# Editing a minibinder against a *Kyrpidia* FlgN family protein

The target is a FlgN family protein from *Kyrpidia*.

Target sequence: MSLDKEGLLAVLHTQQGLLKRMSDLGEDILRAAGEEDAVQRVMTLSDTRKEVFEQLREVMSPEDLRLAALLDHPDPEIRDAAGQVKDQFEAVMEQDRRLQQTFVNLLGKVGDTLLGLQQSLKVEKTYRQGGGTPDGVFFDRRR

Starting binder: MKKYSEKEIKELYKKLADSSERGFDDYYYAMFGEPYPGYDEKEYKEIKKKMEEAAEEALKKLKQ

Here is the predicted structure of the unmutated complex.
């Protein structure tokens, strides 16, 4: 142990804060993906979430702090804090599985939007070229 | 607003794929000394494949 109790708790509380930010950003992404202008918000939020994970990696090197050992620490305050970090990270990993499926769906939605726009432009061209009658009469003689 | 270029679709794919390849599983192992118990390698590979296929399909539709 290279840190005293106060130092260990400060590191563990910093990790808890960063993991909460990741979880909150993950929920923001899930919510944003269902909105009308999803792509830009999802990209921005995903970049921010990645940056928070990089901060988490920088705050504590696994070699400098063995969280596995802190889960069995004799001090119950340190054990509880380490347990919360573990639980929060597991929740983030579970959330990430939901995010991956959401990303697949978003890419599919982008493709569907592109196809719909091309079809709408074709229909609009046809009506404009046809010059339409003033009262909009249409005859369909097929049976 | 709904018009996407080839560059934008590729950038979207890269950002989303990079999110899923952050190495959470490797970091979990380094921190806790054991594999994440919820890890399913087949499931992760299937999702990554689906993500790549969705991006390729979007690019294909763009060129139609």
């Amino acid at each position: 142990m290279s840190l005293d109790k106060e130092g260990l708790l400060a590191v563990l509380h910093t990790q808890q804060g960063l993991l909460k930010r990741m979880s909150d950003l993950g929920e923001d992404i899930l919510r944003a993906a269902g909105e009308e202008d999803a792509v830009q918000r999802v990209m921005t939020l995903s970049d921010t979430r990645k940056e928070v994970f990089e901060q988490l990696r920088e705050v504590m090197s696994p070699e400098d702090l063995r969280l596995a050992a802190l889960l069995d620490h004799p001090d119950p305050e340190i054990r509880d804090a380490a347990g919360q970090v573990k639980d929060q990270f597991e929740a983030v990993m579970e959330q990430d599985r939901r995010l991956q499926q959401t990303f697949v769906n978003l890419l599919g939605k982008v493709g569907d939007t592109l196809l719909g726009l091309q079809q709408s432009l074709k229909v609009e061209k046809t009506y404009r070229q046809g010059g339409g009658t003033p009262d909009g009469v249409f005859f369909d003689r097929r049976r | 607003m709904k018009k996407y270029s080839e560059k934008e679709i590729k950038e979207l794919y890269k950002k989303l794929a990079d999110s899923s390849e952050r190495g959470f599983d490797d970091y979990y192992y380094a921190m806790f000394g054991e594999p994440y118990p919820g890890y399913d390698e087949k499931e992760y590979k299937e999702i990554k494949k689906k993500m790549e296929e969705a991006a390729e399909e979007a690019l294909k539709k763009l060129k139609q």

All structures and binding changes here are computed predictions, not laboratory measurements.

## 1. L12M/L62Y

With L12M/L62Y, predicted affinity falls. In binder helix 1, methionine keeps L12's contacts with target V39 and M43 but trades L107 for V110. In helix 3, L62 rests against target L114, whereas tyrosine finds no stable partner. Leucine may fit these nonpolar surfaces better, and the starting binder remains the baseline.

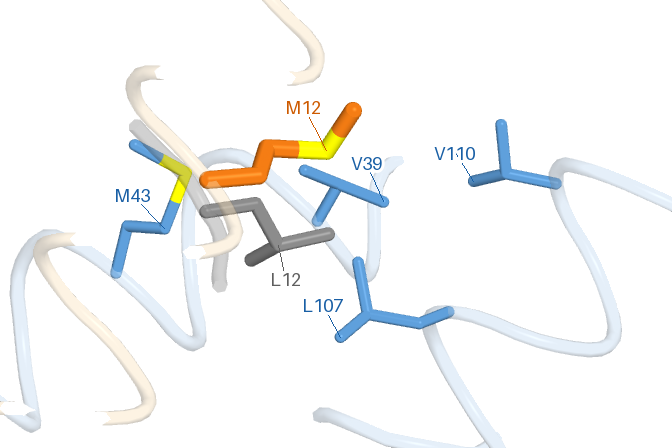
L12M beside target V39, M43, L107 and V110, with the old side chain gray, the new one orange and target residues blue. The close-ups each come from a single predicted structure, whose polar contacts are dashed; the text goes by what most predictions agree on, which may be fewer bonds.

## 2. Y28H/F32W

Y28H/F32W, both in helix 2, is computed to be unfavorable. Histidine preserves Y28's contacts with target F89, E90 and M93, including the hydrogen bond to E90. Tryptophan keeps F32's target partners L67 and K86 and adds M60, L71, V85 and F89. However, binder Y27 loses target L56, and binder E34 approaches the similarly negative target E90, which may offset the extra packing.

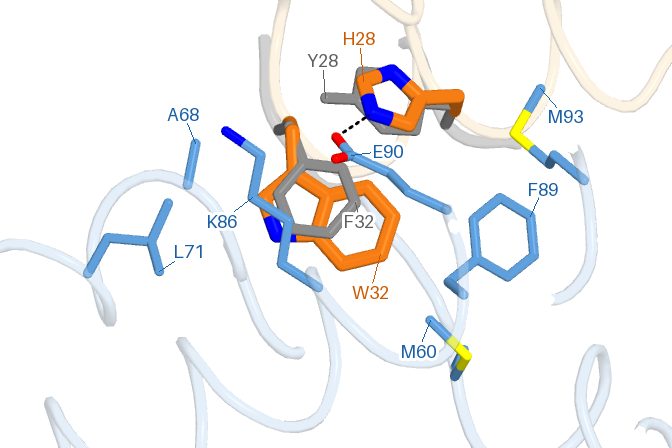
Y28H/F32W among target M60, L71, K86, F89, E90 and M93.

## 3. Y36F/M51F

Y36F/M51F comes out far behind in the prediction. Loop position 36 loses its hydroxyl but still meets target E90 and M93. In helix 3, M51 lies against target F103 and V104, while phenylalanine gives up F103 for L107. A rigid ring may fit less well than flexible methionine, though neither edit is tested alone.

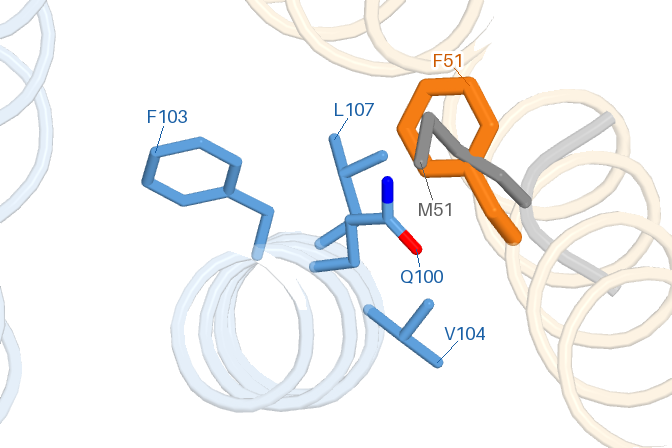
M51F near target Q100, F103, V104 and L107.

## 4. I9L/M31R

I9L/M31R underperforms in silico. Position 9 in helix 1 only grazes the target either way. In helix 2, arginine keeps M31's backbone hydrogen bond to target A68 and adds packing and hydrogen bonds at M60 and L67. Elsewhere, contacts with target P62 and L114 are lost, but the balance does not clearly explain the result.

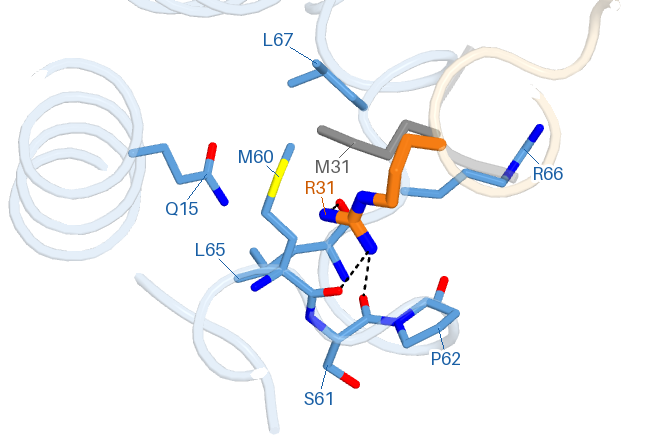
M31R alongside target M60, P62, R66 and L67.

## 5. M31Q/K61Y

Predicted affinity rises with M31Q/K61Y, which becomes the baseline. Glutamine settles against target M60 and L67, and its backbone hydrogen bonds to L67 as well as A68. In helix 3, tyrosine gives up K61's salt bridge to target D112 and backbone hydrogen bond to Q118, but adds L114 to its contacts with G111 and L115. A ring plausibly suits that leucine-rich surface, although either edit could account for the gain.

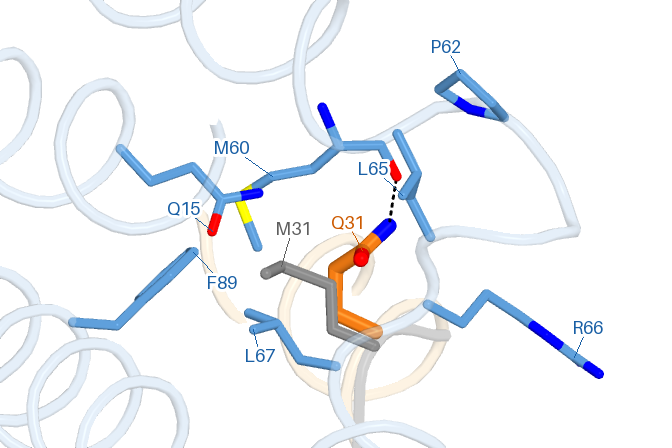
M31Q alongside target M60, P62, R66 and L67.

## 6. Y27Q/M51R

Y27Q/M51R is computed to be strongly unfavorable. In helix 2, glutamine still reaches target F53, R57, M60 and F89, but lacks Y27's ring and its hydrogen bond to the target L56 backbone. Arginine at 51 hydrogen bonds to target Q100 while abandoning F103 and L107. Both edits put polar groups in largely hydrophobic surroundings, where shedding water is probably costly.

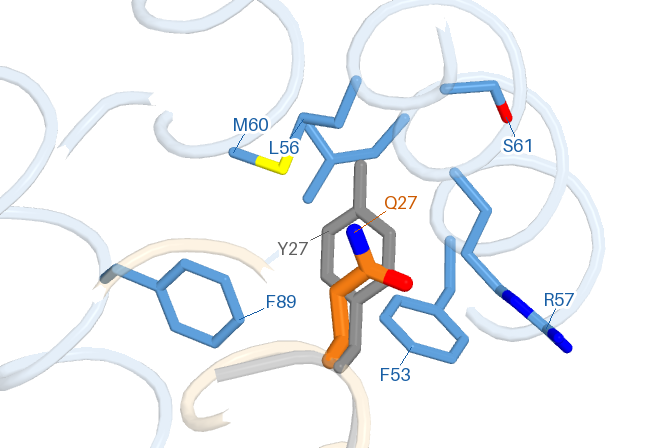
Y27Q among target F53, L56, R57, M60 and F89.

## 7. Y36A/E43M

Y36A/E43M leaves predicted affinity about level, so the baseline stands. Alanine keeps target M93 but loses E90, which binder P37 now touches. In helix 3, methionine replaces E43's salt bridge to target R97 with packing against the same residue. Neither the ring nor the salt bridge appears essential, although the edits could offset each other.

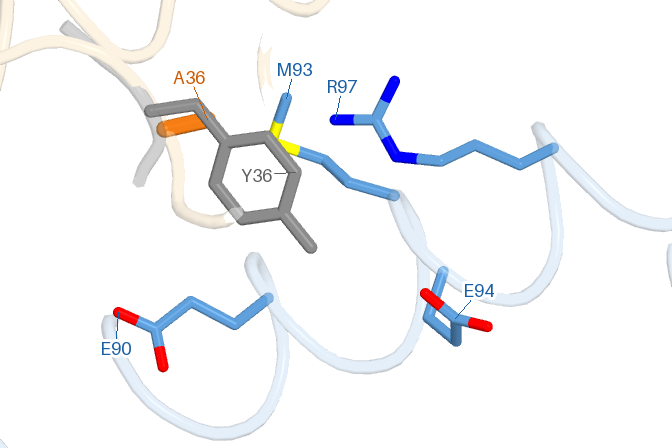
Y36A near target E90, M93, E94 and R97.

## 8. Y27S/Y28K

Predicted affinity falls sharply with Y27S/Y28K. Where Y27 spans target F53, R57, M60 and F89, serine merely brushes R57. Lysine meets target F53, leaving Y28's site on F89, E90 and M93 and forfeiting the hydrogen bond. Binder F24 and F32 also lose contacts, suggesting that the aromatic residues of helix 2 work as a cluster.

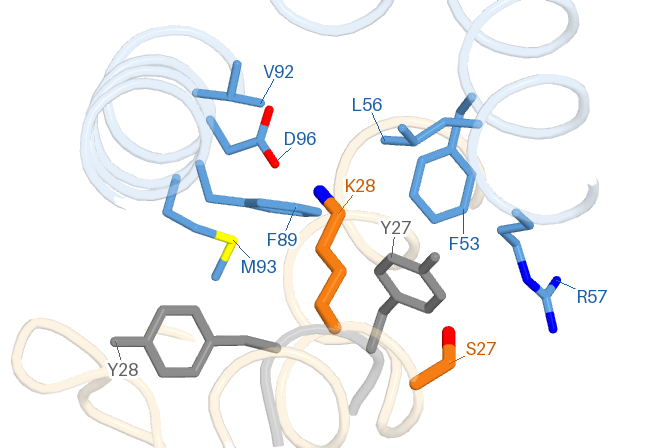
Y27S/Y28K among target F53, R57, F89 and M93.

## 9. K15Y/Q31V

K15Y/Q31V comes out behind in the prediction. In helix 1, tyrosine stays against target M43, S46 and D47, but exchanges K15's salt bridge to D47 for hydrogen bonds. Valine retains target M60 and L67 while losing Q31's backbone hydrogen bonds to L67 and A68. Branching close to the backbone may disturb that pairing, and the lost charge may also matter.

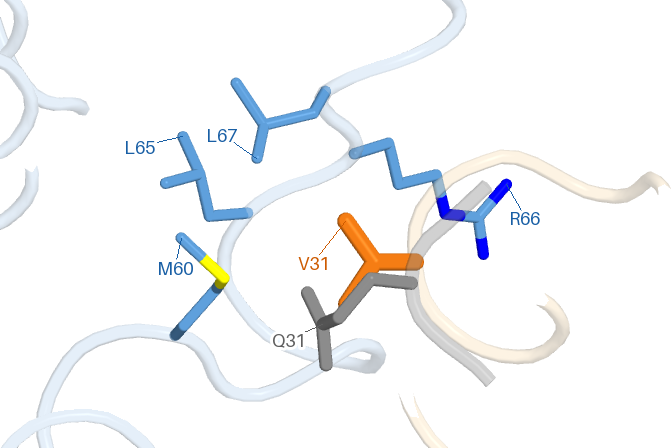
Q31V beside target M60, L65, R66 and L67.

## 10. K15M/Y28N

K15M/Y28N underperforms by a wide margin in silico. Methionine keeps target M43 and S46 but cannot form lysine's salt bridge to D47. The shorter asparagine touches only target F89, losing tyrosine's hold on E90 and M93. The combined loss of a charge pair and aromatic packing is a likely cause.

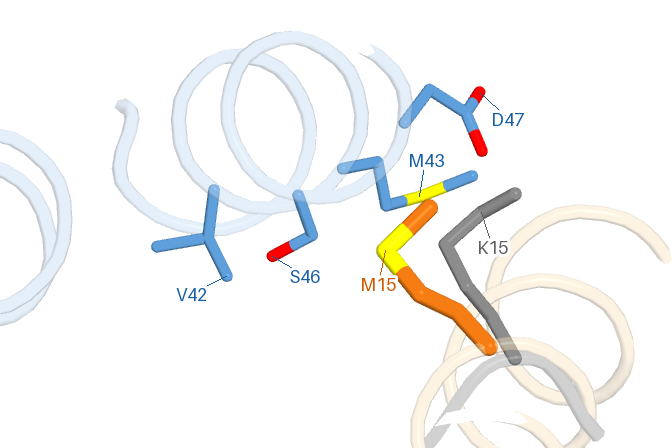
K15M near target V42, M43, S46 and D47.

## 11. I9T/L16F

For I9T/L16F, predicted affinity falls steeply. Position 9 remains marginal. Further along helix 1, phenylalanine adds target V42 and L106 to L16's partners F103 and L107, but binder M51 loses target Q100, F103 and L107. The larger ring seems to gain its contacts at a neighbor's expense.

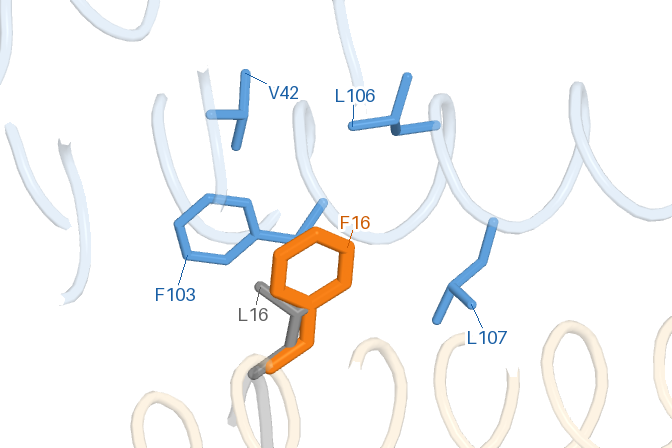
L16F among target V42, F103, L106 and L107.

## 12. E8L/I47V

E8L/I47V comes out ahead in the prediction, and both edits join the baseline. In helix 1, E8 has no consistent partner, whereas leucine reaches target V39 and M43, extending the nonpolar patch around binder L12. In helix 3, valine keeps I47's contact with target Q100. The new leucine packing is the more visible explanation, but its effect is not isolated.

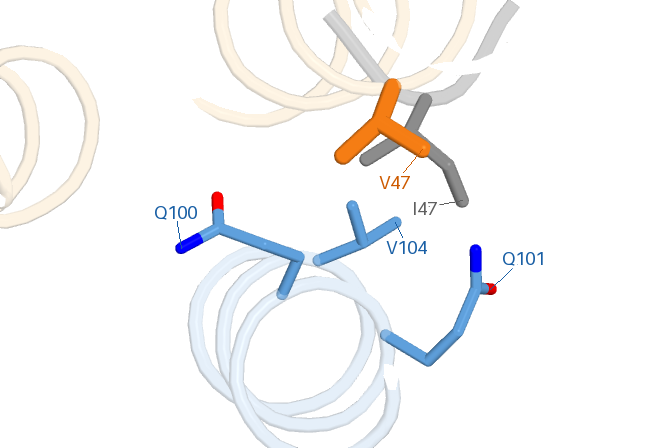
I47V beside target Q100, Q101 and V104.

## 13. E11K/L12V

E11K/L12V, both in helix 1, is computed to be unfavorable. Position 11 touches target M43 with either charge. Valine keeps target V39 and M43 but falls short of L107, while binder L8 loses target V39 and binder I9 loses target V110. L12M also gives up L107, so leucine's reach to that residue may matter.

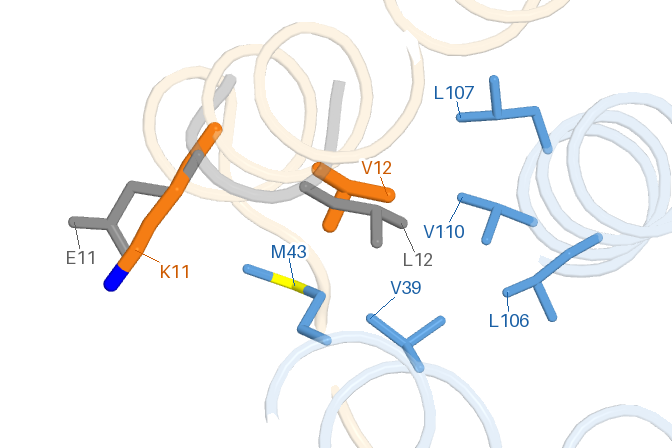
E11K/L12V near target V39, M43, L107 and V110.

## 14. L16R/E21S

In silico, L16R/E21S underperforms the baseline. Arginine keeps target F103 but trades L107 for Q100, which binder M51 loses. In helix 2, serine removes E21's negative charge from beside target D96. Any relief from repulsion is apparently outweighed by placing a charge in leucine's hydrophobic site.

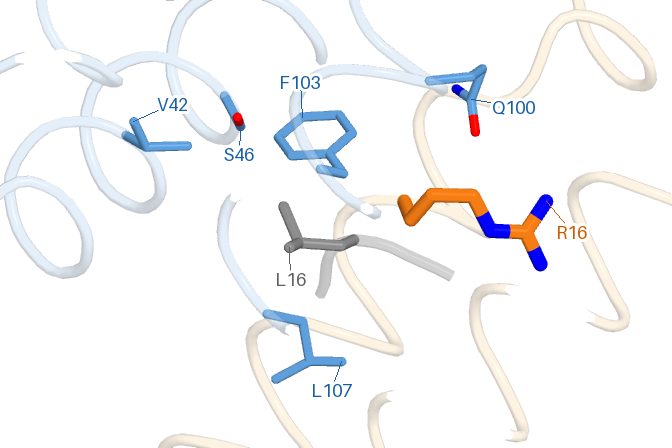
L16R among target V42, S46, Q100, F103 and L107.

## 15. G38S/M51I

G38S/M51I lands far behind in the prediction. Loop position 38 goes from a glancing contact with target R97 to a backbone hydrogen bond. Isoleucine retains only target V104, losing Q100, F103 and L107. Phenylalanine, arginine and isoleucine at 51 all lose F103, which suggests a need for methionine's flexible, nonpolar chain, although each comes with a second edit.

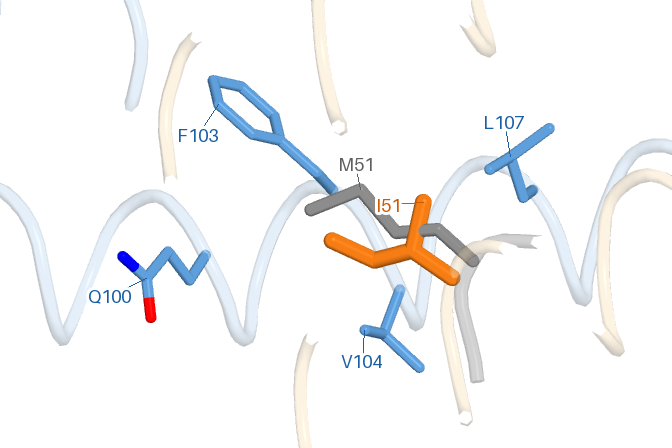
M51I near target Q100, F103, V104 and L107.

## 16. D25F/G38Q

D25F/G38Q is computed to be roughly neutral and is not kept. In helix 2, phenylalanine lies against target M93, which D25 only skims. Glutamine, like glycine, hardly engages target R97. Binder F24, Y28 and Y36 already contact target M93, so another ring may add little.

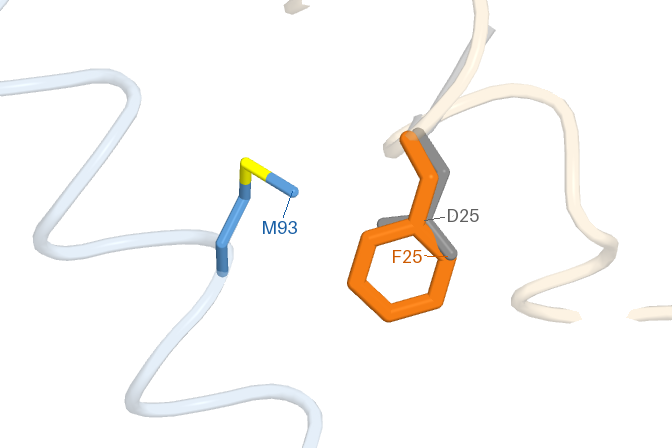
D25F beside target M93.

## 17. F32M/Y36H

Predicted affinity holds about steady with F32M/Y36H, leaving the baseline unchanged. Methionine preserves F32's contacts with target L67, L71 and K86 and adds A68. Histidine stays on target M93 and hydrogen bonds to E90, while binder Y28 loses its bond to that residue and binder E43 loses its salt bridge to target R97. These exchanges may roughly cancel.

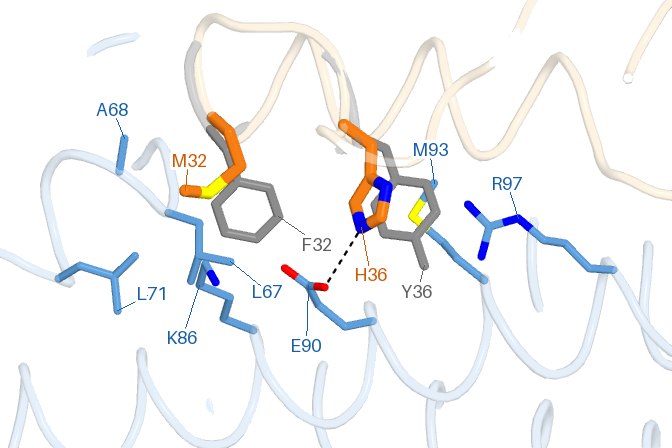
F32M/Y36H among target L67, L71, K86, E90, M93 and R97.

## 18. F32Y/Y61F

F32Y/Y61F comes out about even in the prediction and is not adopted. Tyrosine keeps F32's partners and adds target A68, while phenylalanine covers target G111, L114 and L115 just as Y61 does. The hydroxyl seems to matter little at either site.

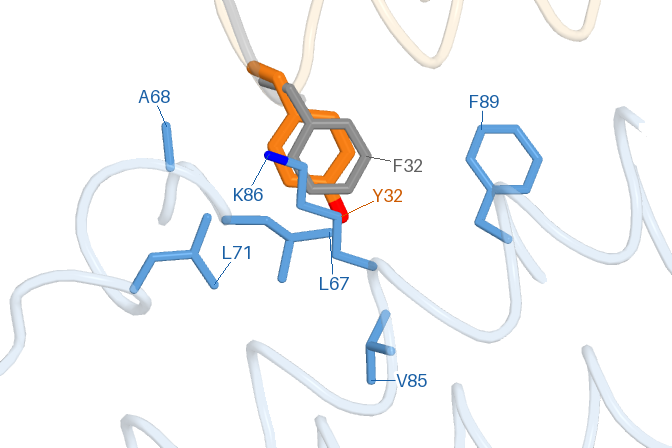
F32Y near target L67, A68, L71 and K86.

## The resulting binder

The best design in the prediction carries E8L/M31Q/I47V/K61Y, from designs 5 and 12. Its predicted affinity exceeds the starting binder's, and its interface is modelled with confidence.

Final sequence: MKKYSEKLIKELYKKLADSSERGFDDYYYAQFGEPYPGYDEKEYKEVKKKMEEAAEEALKYLKQ

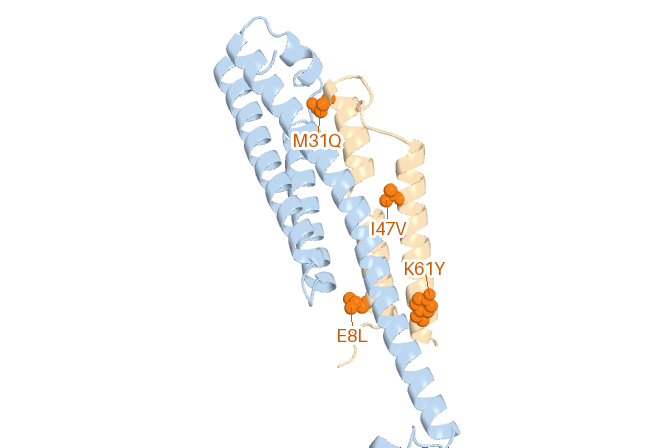
The final complex, with the target pale blue, the binder pale orange and side chains that differ from the start as orange spheres.

## What this target wants from a binder

The predictions favor a broad hydrophobic interface with a few polar anchors. Because the edits come in pairs, preferences at single positions are inferences.

In binder helix 1, they favor leucines at 8, 12 and 16, together covering target V39, M43, F103 and L107, with lysine at 15 pairing with target D47. In helix 2, they favor keeping the aromatic F24, Y27 and Y28 over target F53, F89 and M93, and glutamine at 31, with its backbone bonded to target L67 and A68. In helix 3, they favor methionine at 51 against target F103, and an aromatic ring at 61 over target L114 and L115. Binder positions 25, 36 and 43 look more permissive, and 32 accepts methionine or tyrosine.

The predictions argue against small or polar replacements for the tyrosines at 27 and 28, added bulk or charge at 16, loss of the charge at 15, and replacing L12 or M51. They also caution against trusting extra contacts alone, since a larger side chain can cost its neighbors their own.